Reshaping a minibinder for a lysozyme inhibitor domain

A phenylalanine lies on one strand of our target, a C-type lysozyme inhibitor domain-containing protein from Pseudomonadota. Around it are other hydrophobic side chains, several arginines and lysines, and a short helix. Our starting point is a three-helix minibinder of 69 residues. All structures and binding effects here are predicted by computer, and none is measured in a lab.

Target: MNRITWIAAAGLLCAASAANAASADENRLIGAWQEGKTGAMMVYKADHRFELHPPCGPKQDDLRRVGLPFVPGTWELSDAGELIVTISAKKRSFVTEGKLQWTGGQMNWIGKDGRMLQRAGKYKGPLPPAC

Starting binder: MSEEELFERLEELAKLAGSPEFTEILKNILEGAIQGFENMRSGKSSPRDFLELFLDLVEEALEKALKKQ

The two are predicted to dock like this:
Amino acid sequence: MNRITWIAAAGLLCAASAANAASADENRLIGAWQEGKTGAMMVYKADHRFELHPPCGPKQDDLRRVGLPFVPGTWELSDAGELIVTISAKKRSFVTEGKLQWTGGQMNWIGKDGRMLQRAGKYKGPLPPAC
Amino acid sequence: MSEEELFERLEELAKLAGSPEFTEILKNILEGAIQGFENMRSGKSSPRDFLELFLDLVEEALEKALKKQ
């Protein structure tokens, strides 16, 4: 192991070993997903951080001007396939919960009332999106 | 939150940003947030709860930016 280059990687490997209980669904979810109708992007990070990026355009530019280039949050995925996304600020939080369903390479997120919350495909471009 | 309270909050945020024209920018941002809420709404949530949270996020971002000055 190259000690000079990978001191941070050695720490990451230790954390990854301890957190290597992530399910196959979590491993598949981790990454970036682009919502097909809007172009908005959801990023699910391995440390359970979540980012909601607006689609490219004037509204994205306005968000960057106020210092909020994306909406930050956290995510959790239960053994039963329940995806929970929490967005928090100050004294408030907004929790969205639904069942995760895979259809081909597409991720469907379906609310408890049967409503399609998100339908997204894997995004392979640069992060943050270049626009 | 009433419509009047929302406009008051928007004006306060525009003042915090140091630009009166920011009120229109914030209105555009809120319109986008309402659209995003509909994509993430579960059966128990309301758009008011999401808008209030979103305004808190904007305020926190502006305050952080001002501290760097």
């Amino acid at each position: 192991m190259n000690r000079i280059t990978w001191i941070a990687a050695a720490g990451l490997l230790c954390a990854a070993s301890a957190a290597n209980a992530a399910s196959a669904d979590e491993n598949r979810l981790i990454g970036a997903w682009q919502e097909g109708k809007t172009g908005a992007m959801m990023v699910y990070k391995a440390d359970h951080r979540f980012e909601l990026h607006p689609p490219c355009g004037p509204k994205q530019d306005d968000l960057r001007r106020v210092g909020l280039p994306f909406v930050p949050g956290t995510w959790e995925l239960s053994d039963a396939g329940e995806l929970i996304v929490t967005i928090s600020a100050k004294k408030r939080s907004f929790v969205t919960e639904g069942k995760l369903q895979w259809t081909g390479g597409q991720m469907n997120w379906i609310g408890k009332d049967g409503r399609m919350l998100q339908r997204a495909g894997k995004y392979k471009g640069p992060l943050p999106p270049a626009c | 939150m009433s419509e009047e309270e929302l406009f008051e909050r928007l004006e306060e945020l525009a003042k915090l940003a140091g630009s009166p024209e920011f009120t229109e920018i914030l209105k555009n941002i809120l319109e986008g947030a309402i659209q995003g809420f509909e994509n993430m709404r579960s059966g128990k949530s309301s758009p008011r709860d999401f808008l209030e949270l979103f305004l808190d996020l904007v305020e926190e971002a502006l305050e952080k930016a001002l501290k760097k000055q």

Each variant is built on the best design so far, the template, and compared with it. Swaps always name binder residues, and the residues they touch belong to the target.

What does Arg41Gly do in the loop after the second helix? Arg41 makes a backbone hydrogen bond with the target's Arg115, bringing two positive charges close. Prediction: binding is essentially unchanged, and the template stays. Glycine removes the repulsion, but this bond and those at binder positions 38 and 40 disappear, so the effects may cancel.

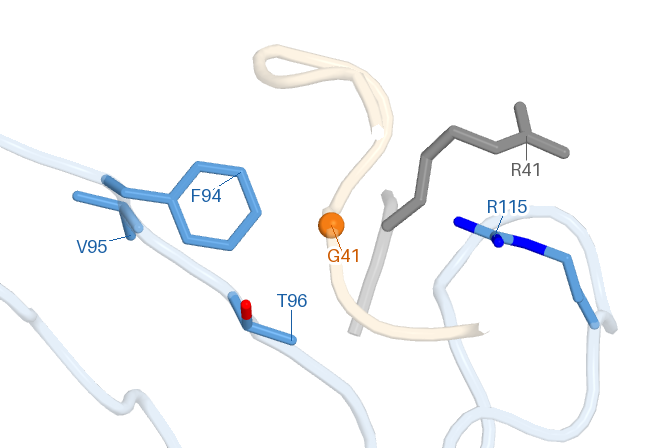
Arg41Gly near target Phe94, Thr96 and Arg115, with the old side chain gray, the new one orange and target residues blue. These views use one predicted model apiece and draw its polar contacts as dashes; only those that persist from model to model count as bonds in the text.

How about Glu38Asn, Asn39Lys and Glu60Asp? Glu38 forms a salt bridge with Arg115, Asn39 grazes that region, and Glu60 hydrogen-bonds to the backbone of Lys90. Prediction: the variant scores level with the template and is set aside. Lys39 gains a salt bridge to the target's Glu35, perhaps offset by losing the Arg115 bridge and the Lys90 bond.

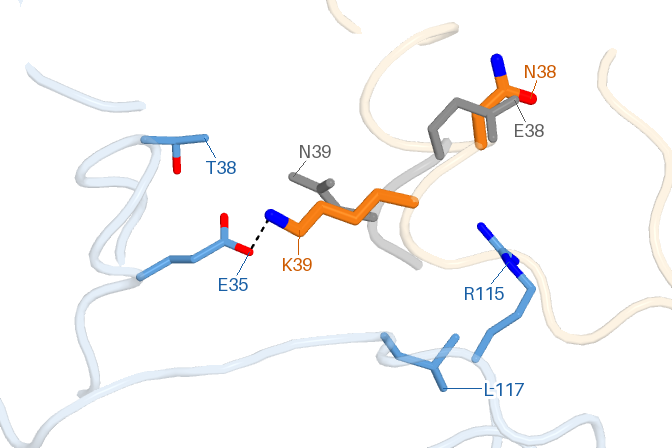
Asn39Lys and Glu38Asn beside target Glu35 and Arg115.

What follows from Asn28Gln, Ile29Val, Glu31Arg and Glu60Leu? Ile29 rests on Asp62, Leu63 and Val66 of the target's helix, Asn28 and Glu31 skim Lys59, and Glu60 holds Lys90. Prediction: the variant ranks far worse, with no reliable docking. Valine may underfill the helix contact, and leucine has no polar group to offer Lys90.

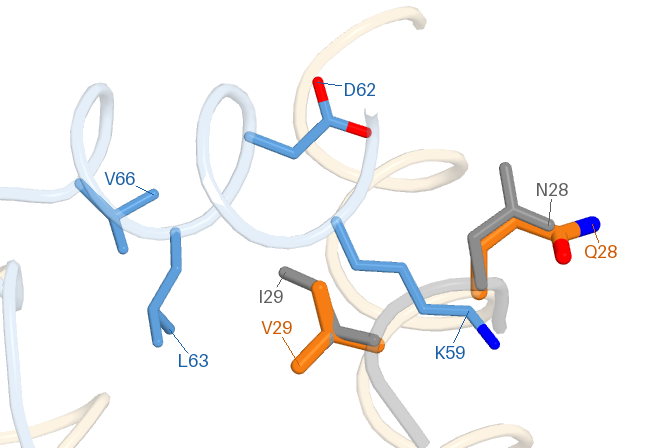
Ile29Val and Asn28Gln with target Lys59, Asp62, Leu63 and Val66.

What happens with Leu26Phe, Leu53Tyr and Glu59Asp? Leu53, on the third helix, nestles among Ile87, Ala89, Arg92 and Phe94, while Leu26 brushes Val66 and Glu59 brushes Lys90. Prediction: binding is sharply reduced, and the complex is uncertain. Either aromatic ring could crowd a space suited to leucine.

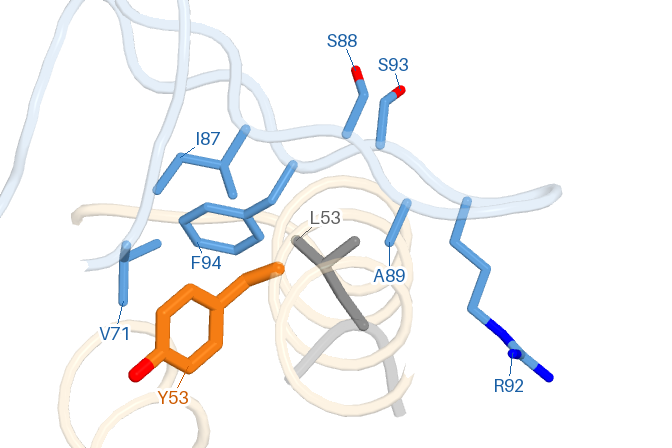
Leu53Tyr, overlaid on the template's pose, among target Ile87, Ala89, Arg92 and Phe94.

And Glu38Asp, Leu57Lys and Leu62Val? Glu38 pairs with Arg115, Leu57 leans on Ala89, and Leu62 meets Val66. Prediction: this combination is computed to be strongly unfavorable, with no dependable placement. Putting lysine's charge into a hydrophobic contact is one plausible cost.

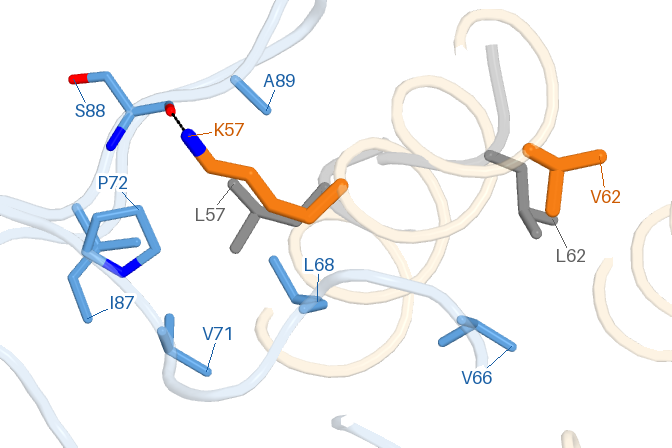
Leu57Lys and Leu62Val near target Val66, Leu68 and Ala89.

Where do Phe37Gln, Leu53Asn, Asp56Glu and Leu62Met lead? Phe37 and Leu53 both touch Phe94, Asp56 forms a salt bridge with Arg92, and Leu62 contacts Val66. Prediction: the variant is much less likely to bind, by the model, which cannot settle on a complex. Polar amides probably make poor partners for the Phe94 ring.

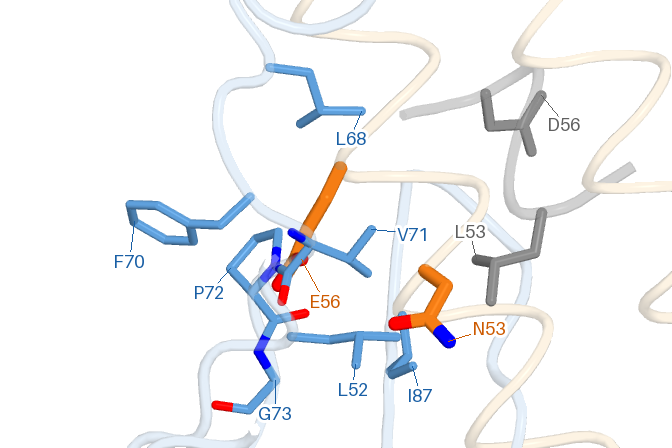
Leu53Asn and Asp56Glu, overlaid on the template's pose, near target Leu68, Val71 and Ile87.

What comes of Gly32Asp, Met40Tyr, Phe54Met and Ala65Met? Gly32 hardly reaches Lys59, Met40 lies against Val85, Thr96 and Trp109, Phe54 covers Leu63, Leu68 and Val71, and Ala65 has no lasting partner. Prediction: binding is improved, and this becomes the template. Tyr40 keeps Trp109 and adds a hydrogen bond to Gln118, suggesting that a ring with a polar tip suits this spot. Asp32 meets Lys59, Met65 reaches Val66, and Met54 retains only Val71. No single swap can claim the gain.

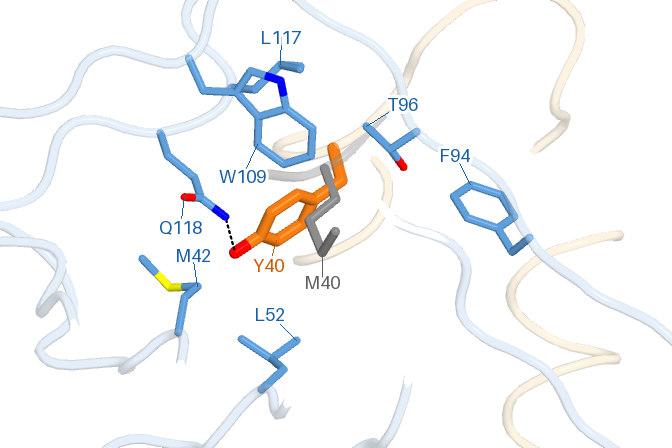
Met40Tyr among target Phe94, Thr96, Trp109 and Gln118.

How do Asn28Glu, Arg41Lys, Leu53Met and Leu62Gln fare? Asn28 is at the edge of Asp62 and Arg41 at the edge of Arg115, while Leu53 fills its niche beside Phe94 and Leu62 touches Val66. Prediction: the variant scores far below the template and finds no clear position. Glu28 may repel the target's Asp62, and both hydrophobic contacts could suffer.

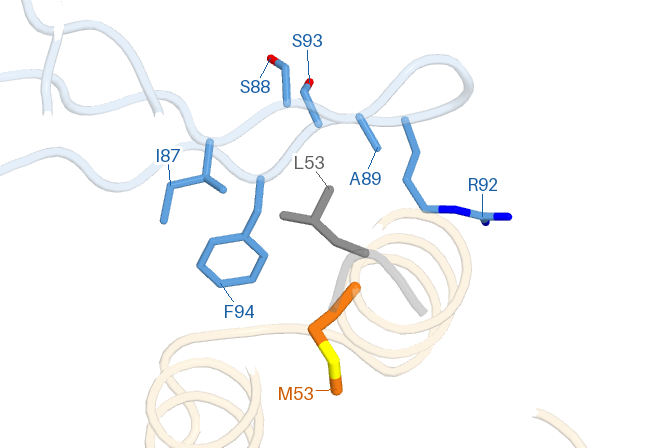
Leu53Met, overlaid on the template's pose, with target Ile87, Ala89, Arg92 and Phe94.

What about Ile25Ala, Glu52Arg, Glu60Pro and Leu62Met? Ile25 sits against Asp62 and Arg65, Glu52 pairs with Arg92, Glu60 bonds to Lys90, and Leu62 contacts Val66. Prediction: binding drops steeply, leaving the arrangement in doubt. Arg52 would face another positive charge, and proline tends to break helices, so either could contribute.

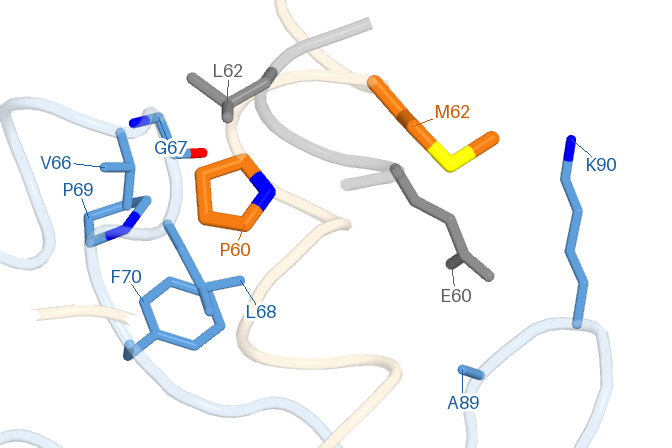
Glu60Pro and Leu62Met, overlaid on the template's pose, near target Val66, Ala89 and Lys90.

What is the effect of Phe22Met, Glu38Asn, Ser42Asp and Leu62Ile? Phe22 touches Arg65 and Val66, Glu38 bonds to Arg115, Ser42 bonds to the backbone of Glu97, and Leu62 meets Val66. Prediction: the ranking hardly moves, so the template remains. Met22 keeps Val66, while the other three contacts fade, suggesting that they are dispensable here.

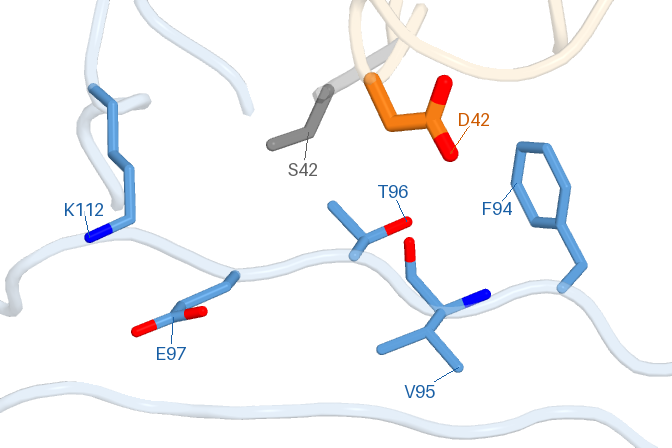
Ser42Asp beside target Val95, Thr96 and Glu97.

What do Ile25Phe, Asp32Pro and Ser45Ala bring? Ile25 contacts Asp62 and Arg65, Asp32 contacts Lys59, and Ser45, in the loop, contacts Phe94. Prediction: the set is computed to be highly unfavorable, and its docking is unresolved. Proline may distort the second helix, and phenylalanine may be too bulky at 25.

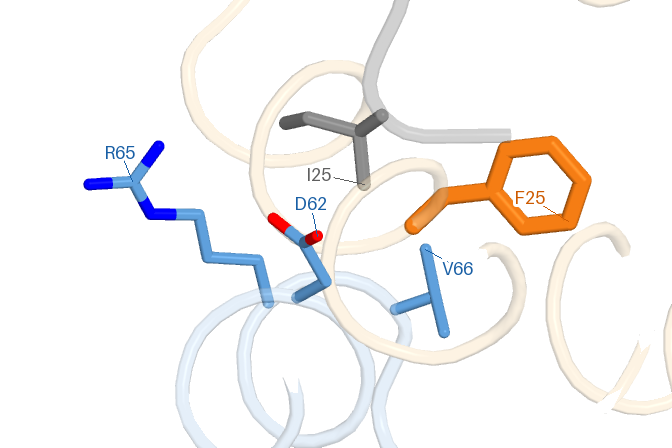
Ile25Phe, overlaid on the template's pose, against target Asp62, Arg65 and Val66.

How does the binder respond to Glu38Val, Ser42Ala and Leu53Trp? Glu38 and Ser42 hydrogen-bond to Arg115 and Glu97 respectively, and Leu53 sits between Ile87 and Phe94. Prediction: it ranks much worse, without a trustworthy complex. Tryptophan may overfill the niche. Every variant replacing Leu53 falls similarly, which hints at a shape requirement, though each carries other swaps.

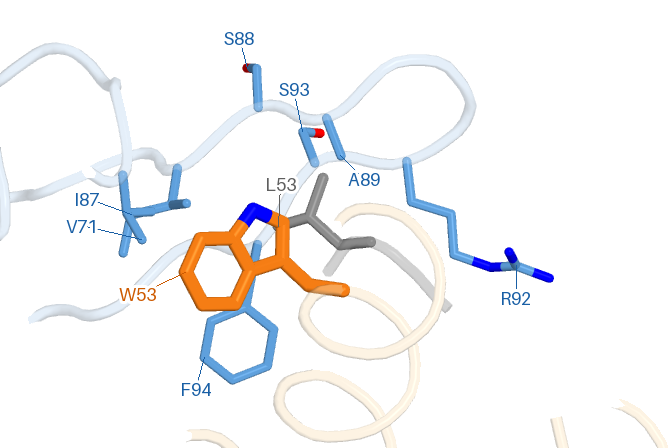
Leu53Trp among target Ile87, Ala89, Arg92 and Phe94.

What does Leu26Trp do alone? Leu26, on the second helix, only grazes Val66. Prediction: the binder becomes far less likely to bind, by the model, and has no well-defined placement. So faint a contact does not explain this. A large ring may disturb the binder's own helix packing, which would also fit the Leu26Phe variant.

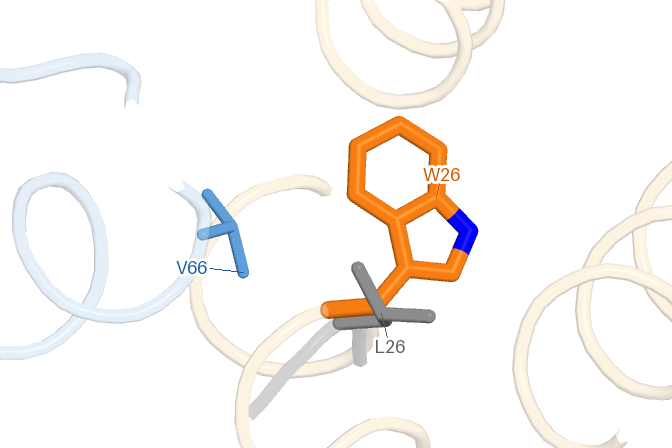
Leu26Trp near target Val66.

And Asn39Lys alone? Asn39 lies loosely beside Arg115, Met116 and Leu117. Prediction: the variant scores above the template and replaces it. Lys39 forms a salt bridge with the target's Glu35 and a backbone hydrogen bond with Arg115, so charge pairing probably helps. Its earlier appearance involved two companion swaps and a different template, which may have hidden the benefit.

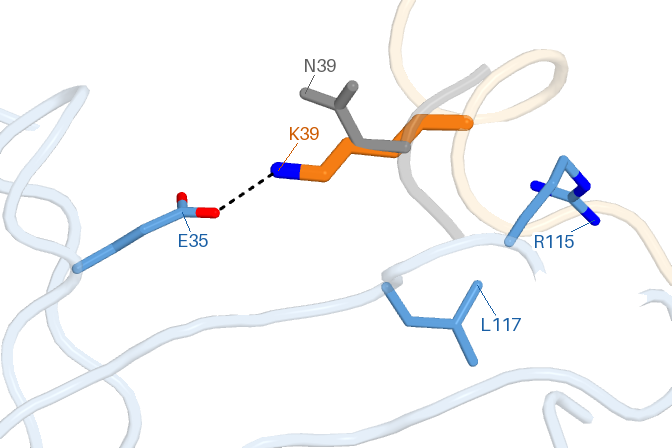
Asn39Lys with target Glu35, Arg115 and Leu117.

What results from Phe22Ile, Ala61Ser and Leu62Arg? Phe22 touches Arg65 and Val66, Ala61 sits against Gly67 and Leu68, and Leu62 adjoins Val66. Prediction: binding is greatly reduced, and no convincing complex emerges. Serine and arginine bring polarity to a largely nonpolar patch, a likely penalty.

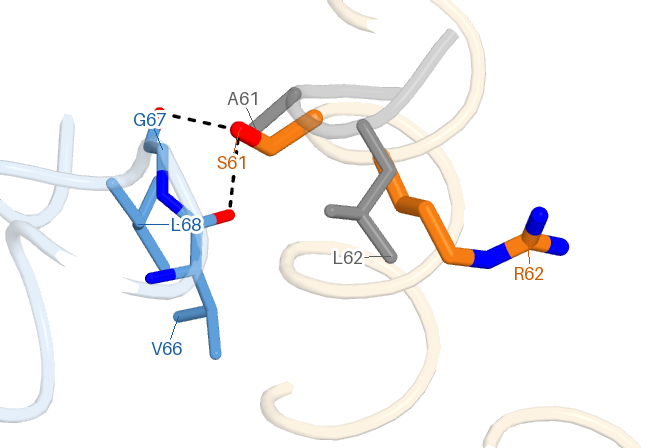
Ala61Ser and Leu62Arg near target Val66, Gly67 and Leu68.

How do Ser19Asp, Ile25Thr and Gly36Leu play out? Ser19 and Gly36 have no consistent partners, and Ile25 rests on Asp62 and Arg65. Prediction: the trio is computed to be favorable and becomes the template. Thr25 keeps both contacts and hydrogen-bonds to Arg65, Leu36 reaches the target's Leu52, and Asp19 just skims Arg65. Better polar matching and added hydrophobic contact may both help, though the swaps are not separated.

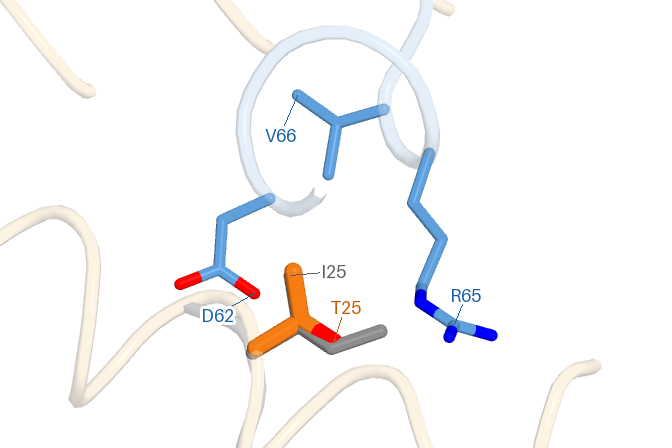
Ile25Thr with target Asp62, Arg65 and Val66.

What changes with Gln35Glu, Ser42Asp and Leu62Ile? Gln35 hydrogen-bonds to Lys59, Ser42 lightly touches Val95 through Glu97, and Leu62 now only brushes Val66. Prediction: binding is about the same, and the template is kept. The binder's new Glu35 forms a salt bridge with Lys59, but its Glu59 loses one with Lys90 and its Arg41 loses a bond to Arg115, perhaps an even trade.

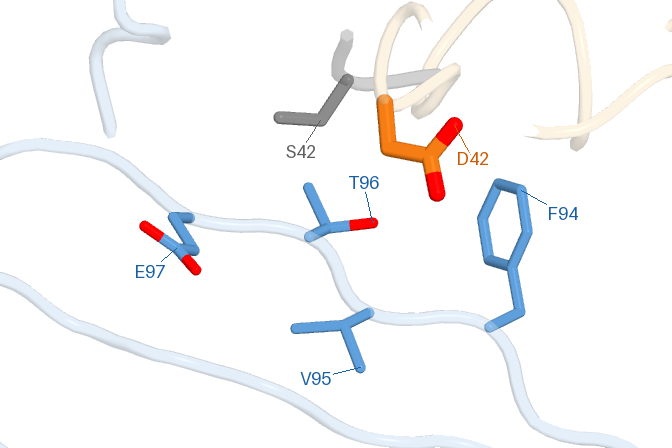
Ser42Asp alongside target Phe94, Val95, Thr96 and Glu97.

The best design overall carries Ser19Asp, Ile25Thr, Gly32Asp, Gly36Leu, Asn39Lys, Met40Tyr, Phe54Met and Ala65Met. It ranks far better than the start, and its interface is predicted with confidence.

Final binder: MSEEELFERLEELAKLAGDPEFTETLKNILEDAIQLFEKYRSGKSSPRDFLELMLDLVEEALEKMLKKQ

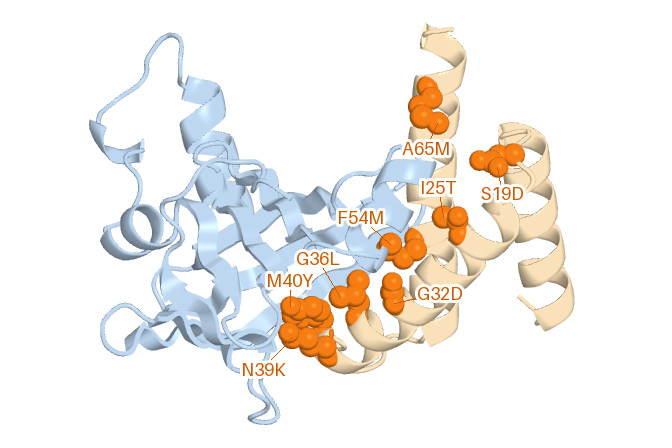
The final complex, with the target pale blue, the binder pale orange and side chains that differ from the start as orange spheres.

For this target, the predictions favor a hydrophobic center: binder Leu53, Phe37 and Phe50 around the target's Phe94, Leu57 against Leu68 and Ala89, and Phe22, Ile29 and Val58 around Val66. The best design extends this with Leu36 on the target's Leu52 and Tyr40 by Trp109.

At the rim, they favor complementary polar groups: lysine at binder position 39 for the target's Glu35, acids at 52 and 56 for Arg92, acids at 59, 60 and 63 near Lys90, and threonine at 25 for Arg65. They disfavor large rings at 26. With less certainty, since these swaps come in groups, they also argue against replacing Leu53, putting prolines in the helices, adding positive charge opposite Arg92, and making the hydrophobic contacts polar.